Mutating a minibinder against a Bacillaceae DDE-type integrase/transposase/recombinase

The target is a DDE-type integrase/transposase/recombinase from Bacillaceae, possibly just one domain of it: MRKLGLKCQSRLKRKQPVKVKKATSAGYIYENLLKRDFSTTRLNEKWVADVTEIAVDDEKLFVSAIMDVHNNGIVGYQISQTHDVQLVEDSLLYALEIRKIDDSLILHTDQGMPYRSTRWKTLMDTFSITPSMSRKANALDNYFSILT

The starting binder has 93 residues: GDDEDEDEERRRAIRKIRIEAIKIVMKAMKKAQKEQKKFLEKYLERKDEDDEEDEEEFQAELQQFEFNVNLSFIKAFPAYRKALKKLDKLEAQ

The two are predicted to dock like this:
């Protein structure tokens, strides 16, 4: 049974999986590719993403923000009552709809649980984004940490 | 009232100031989220049109909006955190 055109497309070069520094039952950890180098030559070269908490009485709200370091623009953000993978996915998916990524992109985060998830890695693989992570003891290069 | 009533009124006033500071930040974030949704809707409407001059203008507007959101975050979050630290010190006395 022969499918027109589909077999030719299956010979296209496949994306390579995102490089993982460490994979455990607790998630994926990536190398720190920024190493304090925030210099850029173009939009969509380096993005930083972070989550912060706002406490209201007995309730907590979480804010996910993604900034393009080239122009200091917030390309995506979301607010949720839960600190989960959906929060960071929604902020990223908004940014990816608005910004066309047609060259390499490094997306830098801390080692927070949402960024270690299989779902986050799947997004990195799907959109060919190169993830980068700070070490836990060094949070100085994260967006909300810089603001404090 | 006695001295205990004055202390409780003071503590209640401090909690009220803390809650109002938090509400200011939350209002700013929710407003920015509404504007983000508006830009996405505008982008999706434009996506069906073939006008490259409009695209250049839209990209400029989007980048300015993105920068303005960052400016509002730069102002709101440090001020909010500073206010909370001050209130926590006053409550601990």
């Amino acid at each position: 049974m022969r499918k027109l055109g589909l077999k030719c497309q299956s010979r296209l070069k496949r994306k390579q999986p995102v490089k993982v520094k460490k994979a455990t039952s607790a998630g994926y950890i990536y190398e720190n590719l920024l190493k304090r180098d925030f210099s850029t030559t173009r939009l969509n070269e380096k993005w930083v993403a972070d989550v912060t908490e706002i406490a209201v009485d007995d309730e907590k709200l979480f804010v996910s923000a993604i900034m393009d370091v080239h122009n200091n623009g917030i390309v995506g953000y979301q607010i949720s009552q839960t600190h989960d993978v959906q929060l960071v996915e929604d902020s990223l998916l908004y940014a990816l709809e608005i910004r066309k990524i047609d060259d390499s992109l490094i997306l830098h985060t801390d080692q927070g649980m949402p960024y270690r998830s299989t779902r986050w890695k799947t997004l990195m693989d799907t959109f060919s984004i190169t993830p980068s992570m700070s070490r836990k003891a060094n949070a100085l290069d994260n967006y909300f940490s810089i603001l404090t | 009232g006695d001295d205990e009533d004055e202390d409780e009124e003071r503590r209640r006033a401090i909690r009220k100031i803390r809650i109002e500071a938090i509400k200011i930040v939350m209002k700013a974030m929710k407003k920015a989220q509404k504007e983000q949704k508006k830009f996405l809707e505008k982008y999706l409407e434009r996506k069906d049109e073939d006008d490259e001059e409009d695209e250049e203008e839209f990209q400029a507007e989007l980048q300015q909006f993105e920068f303005n959101v960052n400016l509002s975050f730069i102002k709101a979050f440090p001020a909010y955190r500073k206010a909370l630290k001050k209130l926590d010190k006053l409550e601990a006395q």

The binder lays two helices across the site. Helix 1 runs over target strand residues Ile54, Val56, Leu61, Tyr77 and Ile79 to a target helix carrying Tyr94, Glu97 and Ile98. Helix 2 passes target Asn72 to Val75 and reaches Tyr143, Phe144 and Leu147. All structures and outcomes here are computed, with nothing measured in a lab. Each candidate is compared with the baseline, meaning the best design so far.

If p.Leu44Ala/p.Leu62Ile/p.Phe67Tyr is made, the binder is predicted to bind far worse. In the baseline, binder Leu62 rests on target Ile98, Phe67 on target Asn72, and Leu44 only grazes target Glu97. The candidate cannot be placed reliably on the target, and no one mutation can be singled out as the cause.

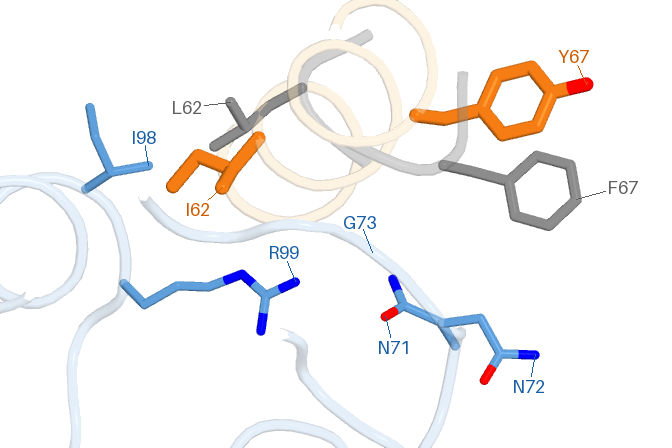
Binder p.Leu62Ile/p.Phe67Tyr is overlaid on the baseline near target Asn72 and Ile98, with old side chains gray, new ones orange and target residues blue. Each close-up shows one of several predicted models, with close polar atoms joined by dashes; the text follows the consensus of the predictions, so the two can differ.

The p.Arg81Asp variant is expected to bind far worse. On helix 2, Arg81 hydrogen bonds to target Thr52 and lies against target Thr148, while the aspartate version has no dependable binding mode. Shorter reach or reversed charge could be responsible.

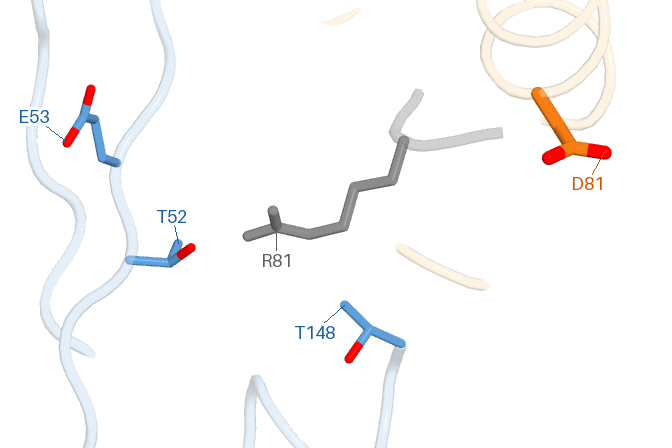
Binder p.Arg81Asp is overlaid on the baseline near target Thr52, Glu53 and Thr148.

The binder bearing p.Gln33Leu/p.Gln36Arg/p.Tyr43Arg/p.Pro78Asp is predicted to stick better than the baseline, and replaces it. On helix 1, Leu33 lies against target Tyr77 and Tyr94, where glutamine reached only Tyr77. Binder Arg36 keeps target Tyr94 and adds a salt bridge to target Glu97. Meanwhile, Arg43 gives up tyrosine's contacts with target Glu97 and Ile98 and sits near the like charge of target Lys100, and Asp78 loses proline's contact with target Leu147. The gains at 33 and 36 plausibly outweigh those costs, though neither is tested alone.

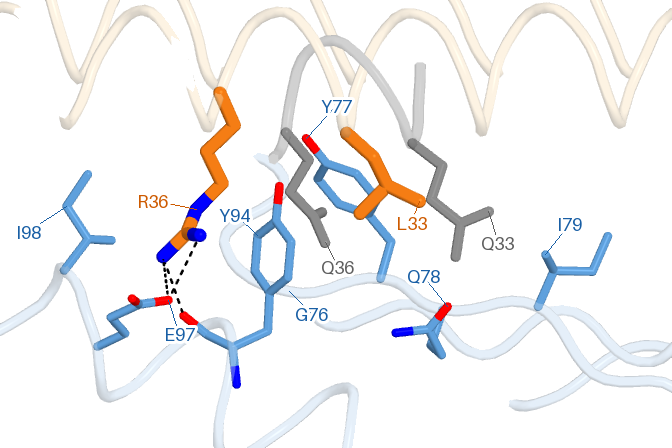
Binder p.Gln33Leu/p.Gln36Arg is shown with target Tyr77, Tyr94 and Glu97.

If p.Met26Lys is made, predicted binding improves, and the mutation is kept. Methionine on helix 1 touches target Leu61 and Ile79, whereas lysine keeps only Leu61. Nearby, binder Arg18 and Ile22 pick up target Asp57 and Glu59, respectively. Lysine may suit this spot by offering a hydrocarbon stem to the leucine and a positive tip near those acidic residues.

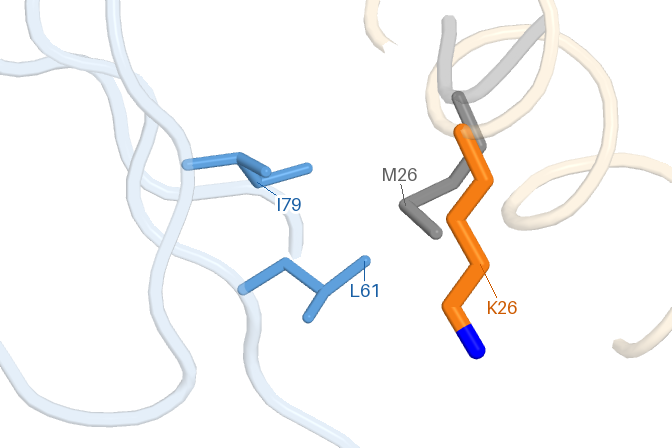
Binder p.Met26Lys is shown with target Leu61 and Ile79.

The p.Glu66Asp/p.Phe73Gln/p.Phe77His variant is computed to bind far worse. Binder Glu66 forms a salt bridge with target Arg99 and a backbone hydrogen bond with target Ile74. The two phenylalanines cover target Ile54, Val63, Ile74 and Tyr77. No reliable complex emerges, perhaps because the acid is shortened and polar groups now face a greasy surface.

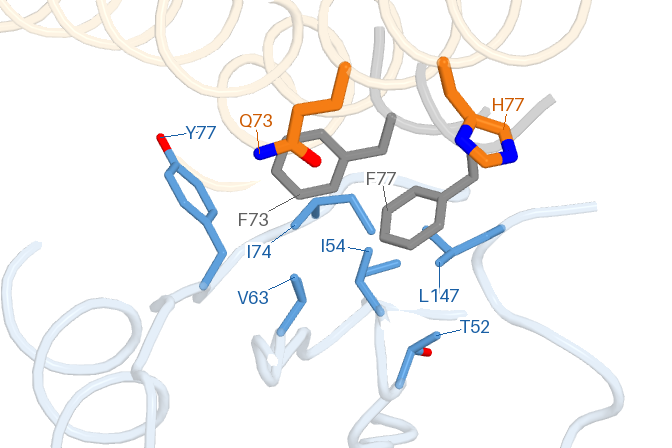
Binder p.Phe73Gln/p.Phe77His is overlaid on the baseline near target Ile54, Val63, Ile74 and Tyr77.

The binder bearing p.Phe73Ile is predicted to stick far worse than the baseline. Isoleucine still meets target Ile74 and Tyr77, but the binder shifts, and helix 1 loses contacts with target Asp57, Glu59 and Gln78. Hydrophobicity alone seems insufficient here, and the ring's size and shape may help seat both helices.

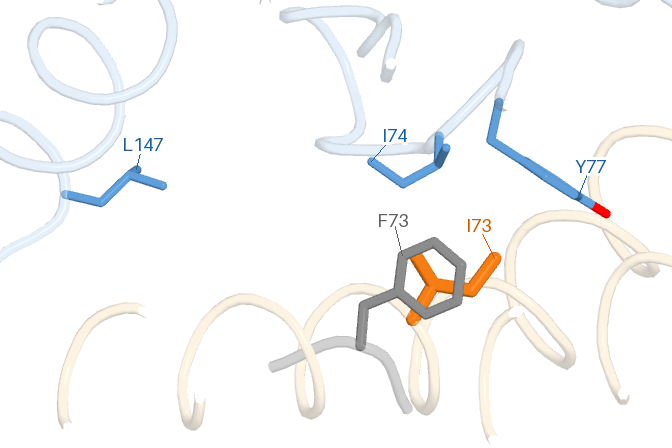
Binder p.Phe73Ile is shown with target Ile74, Tyr77 and Leu147.

If p.Ala32Pro/p.Leu33His/p.Leu40Asp/p.Leu84Thr is made, the binder is expected to bind worse. Binder Pro32 loses alanine's backbone hydrogen bond to target Tyr77, and His33 trades leucine's packing on the two target tyrosines for a backbone hydrogen bond. Binder Asp40 leaves target Glu97 and Ile98 for Tyr94, and Thr84 drops a marginal contact. A proline within helix 1 and reduced hydrophobic cover are both plausible costs.

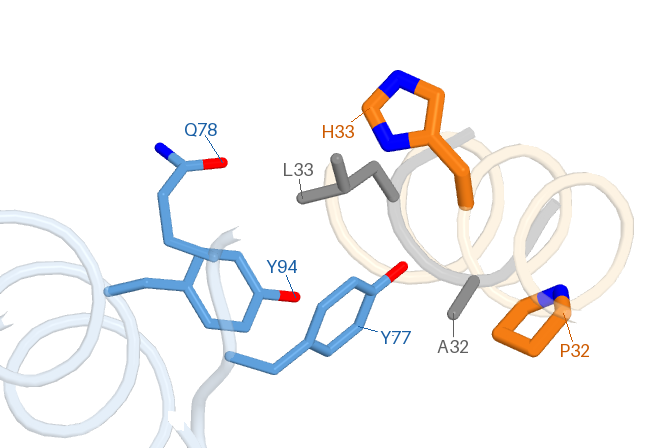
Binder p.Ala32Pro/p.Leu33His is shown with target Tyr77, Gln78 and Tyr94.

The p.Met29Phe/p.Arg36Met/p.Val69Leu variant binds far worse in the prediction, with no trustworthy placement. In the baseline, all three positions touch target Tyr77, and Met29 also reaches target Val63, Gln78 and Ile79. Larger groups at 29 and 69 may crowd this area, and methionine cannot replace arginine's salt bridge to target Glu97.

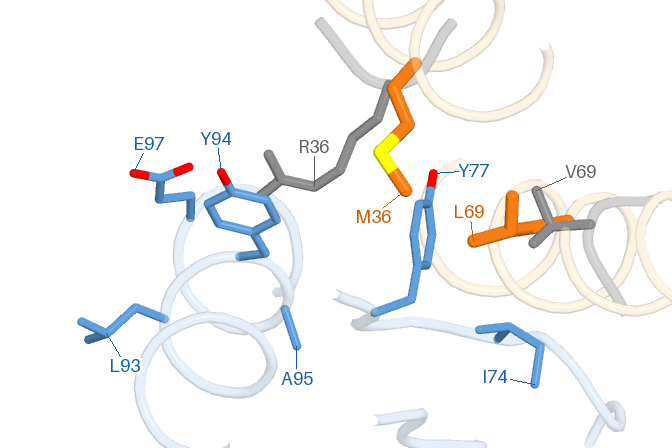
Binder p.Arg36Met/p.Val69Leu is overlaid on the baseline near target Ile74, Tyr77, Tyr94 and Glu97.

The binder bearing p.Glu20Gln/p.Arg36Gln/p.Arg43Leu/p.Arg81Asp is expected to stick far worse, and its position on the target is unresolved. Of these binder residues, only Arg36 has steady favorable contacts in the baseline, with target Tyr77, Tyr94 and Glu97. Losing it may matter, but Asp81 has already proved costly alone. Binder Arg81 has no lasting contact at this stage, so any harm there might come from the added negative charge.

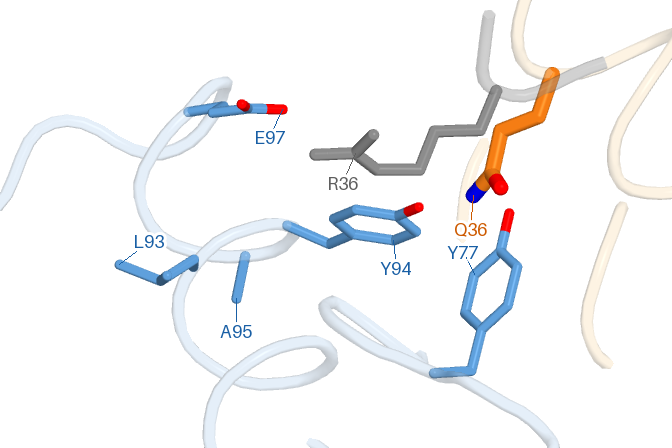
Binder p.Arg36Gln is overlaid on the baseline near target Tyr77, Tyr94 and Glu97.

If p.Arg36Phe/p.Glu66Ile/p.Phe67Thr/p.Tyr80Phe is made, modelled binding is far worse, with no clear docking arrangement. The new side chains cannot form the salt bridges from binder 36 and 66 to target Glu97 and Arg99. Binder Phe80 lacks the hydroxyl that presumably bonds to the target Ala55 backbone, and Thr67 replaces a ring resting on target Asn72. These losses cannot be separated.

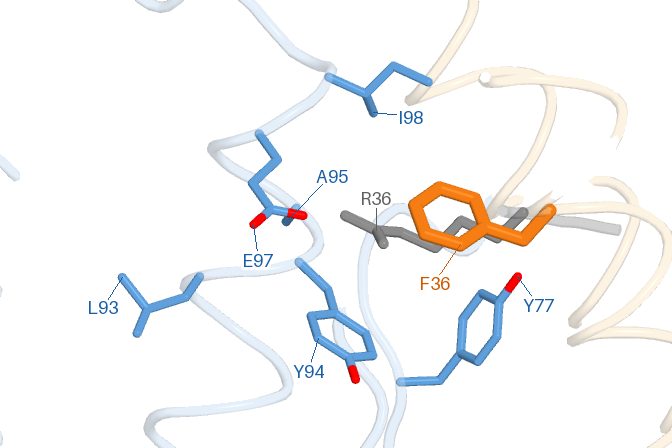
Binder p.Arg36Phe is overlaid on the baseline near target Tyr77, Tyr94 and Glu97.

The p.Ile19Leu/p.Met29Leu/p.Ala32Leu variant is predicted to bind better and becomes the baseline. On helix 1, Leu19 reaches target Val56, where isoleucine had no regular partner. Binder Leu29 keeps target Val63 and Ile79 while releasing Tyr77 and Gln78, and Leu32 retains alanine's contacts with target Tyr77. Elsewhere, binder Leu33 gains target Ile79 and binder Phe73 gains target Val63. A closer hydrophobic fit is the likely benefit. Binder Arg36 loses its salt bridge to target Glu97, so that pair appears dispensable.

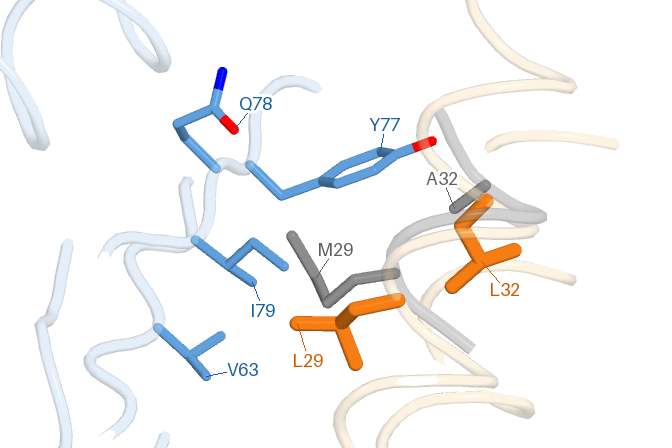
Binder p.Met29Leu/p.Ala32Leu is shown with target Val63, Tyr77 and Ile79.

The binder bearing p.Ile74Phe is computed to stick worse than the baseline. On helix 2, isoleucine leans on target Leu147, but phenylalanine finds no stable partner. Binder Asn70 also loses its hydrogen bond to target Tyr143, and binder Phe73 leaves target Tyr143 and Phe144. The bigger ring seems to unsettle its neighbors.

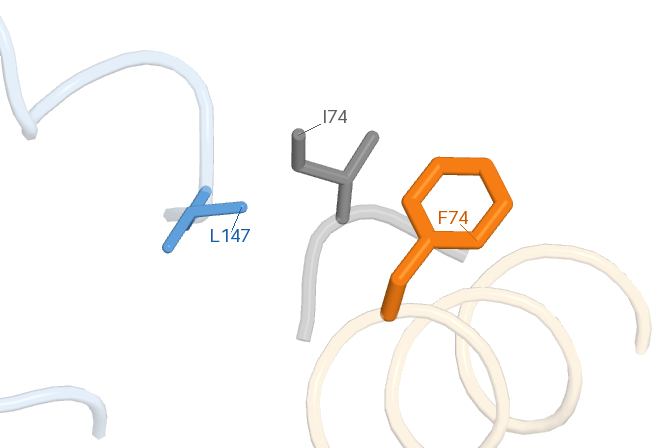
Binder p.Ile74Phe is shown with target Leu147.

If p.Val69Phe is made, the binder is predicted to bind far worse. This helix 2 valine tucks against target Ile74 and Tyr77, and with phenylalanine no convincing complex is found. The space is probably too tight for a ring, which also fits the poor result of the candidate containing Leu69.

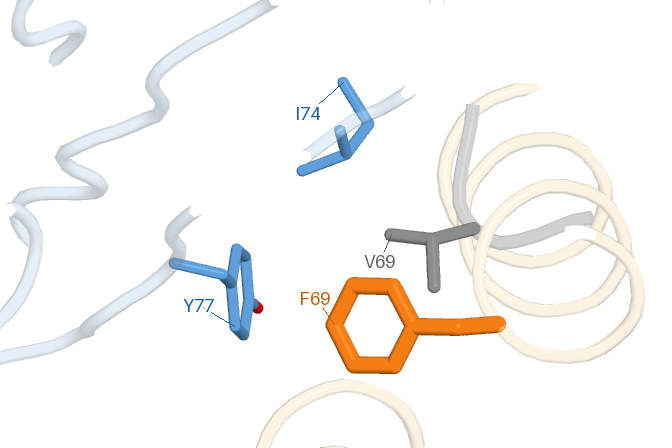
Binder p.Val69Phe is shown with target Ile74 and Tyr77.

The p.Lys23Arg variant is expected to bind about equally well and is not carried forward. Neither side chain at this helix 1 position consistently touches the target, and the charge is unchanged.

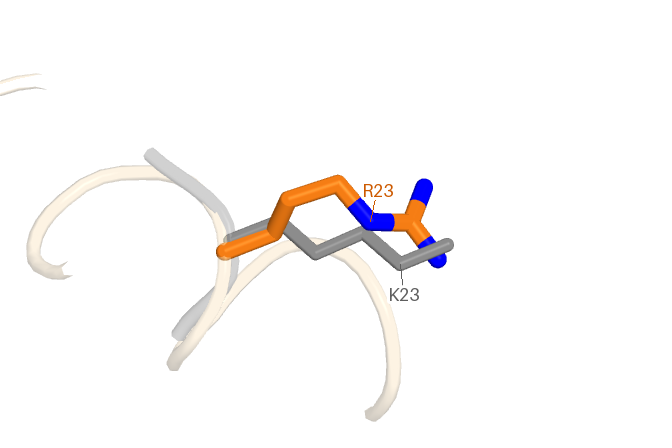
Binder p.Lys23Arg is shown with no target residue close enough to draw.

The binder bearing p.Ile22Val/p.Lys26Arg/p.Phe73Leu/p.Ile74Pro is predicted to stick far worse than the baseline. Binder Val22 and Arg26 both lose target Leu61, although Arg26 preserves the salt bridge that Lys26 now makes with target Glu59. Binder Leu73 touches only target Ile74, where the ring spanned target Val63, Ala65, Tyr77, Tyr143 and Phe144. Binder Pro74 loses target Leu147 and may distort helix 2, whose Glu66 no longer bonds to the target backbone.

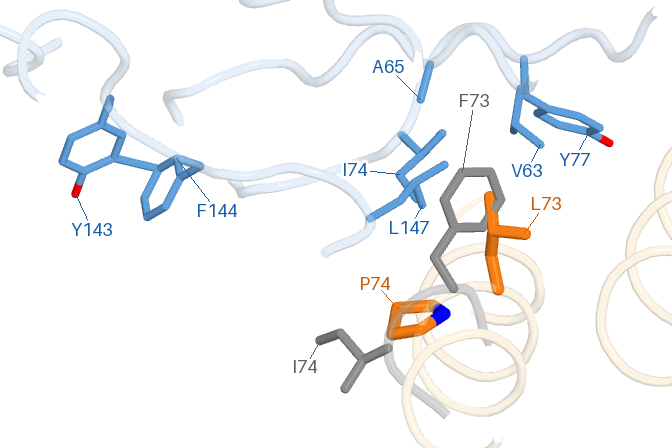
Binder p.Phe73Leu/p.Ile74Pro is shown with target Val63, Tyr77, Tyr143, Phe144 and Leu147.

If p.Leu33His/p.Phe39Leu/p.Leu62Met/p.Phe65Ala is made, computed binding is far worse, and the placement becomes uncertain. In the baseline, Leu33 covers target Tyr77 and Ile79, Leu62 meets target Ile98, and both phenylalanines only brush the target. Changes at 33 and 62 recur among the weaker candidates, which makes them suspects, though neither is isolated.

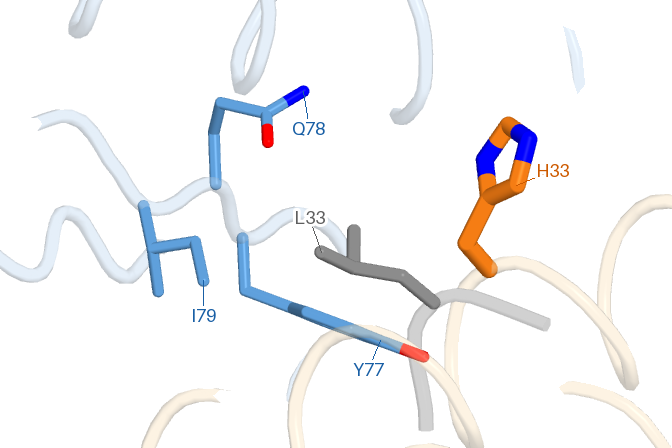
Binder p.Leu33His is overlaid on the baseline near target Tyr77, Gln78 and Ile79.

The p.Gln63Val/p.Phe67Lys/p.Phe73Ile/p.Arg81Asp variant is predicted to bind worse. Binder position 63 stays peripheral and Lys67 settles against target Asn71, but Ile73 merely skims target Ile74 and Tyr77 in place of the ring's broad contact. Binder Asp81 loses arginine's hold on target Leu147 and Thr148. Both Ile73 and Asp81 cause large drops alone on earlier baselines, and the contacts do not explain the milder drop here.

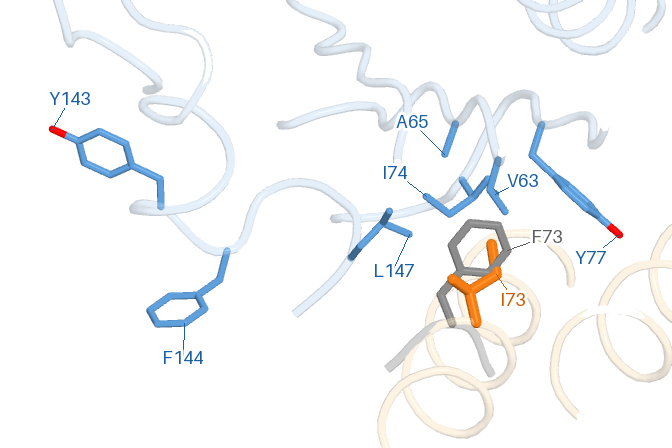
Binder p.Phe73Ile is shown with target Val63, Ile74, Tyr77, Tyr143 and Phe144.

The best design overall carries p.Ile19Leu/p.Met26Lys/p.Met29Leu/p.Ala32Leu/p.Gln33Leu/p.Gln36Arg/p.Tyr43Arg/p.Pro78Asp. It has a confidently modelled interface and is predicted to bind far better than the starting binder: GDDEDEDEERRRAIRKIRLEAIKIVKKALKKLLKERKKFLEKRLERKDEDDEEDEEEFQAELQQFEFNVNLSFIKAFDAYRKALKKLDKLEAQ

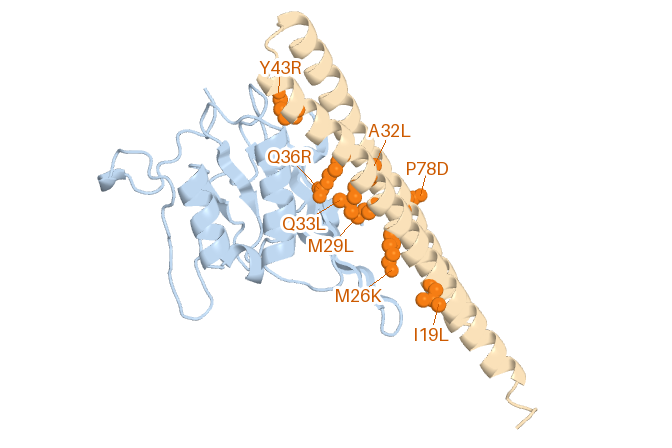
The whole final complex shows the target in pale blue and the binder in pale orange, with side chains that differ from the start as orange spheres.

On binder helix 1, the predictions favor an aliphatic stripe of Leu19, Ile22, Val25, Leu29, Leu32 and Leu33 over the target's strands. Long basic side chains complete it, with Lys26 beside target Leu61 and Glu59, and Arg36 against target Tyr77 and Tyr94. Among these, only Lys26 is supported by a single mutation.

On binder helix 2, they favor an aromatic Phe73, a compact Val69, an aliphatic Ile74 and arginine over aspartate at 81, each backed by a single mutation. The modelled contacts also argue for keeping Glu66 and Asn70 as polar anchors, and Leu62 and Phe77 as hydrophobic cover. The predictions disfavor a smaller side chain at 73, a ring at 69 or 74, and an acid at 81. On the weaker evidence of combined mutations, they also disfavor new prolines in the contact helices and polar replacements along the hydrophobic face.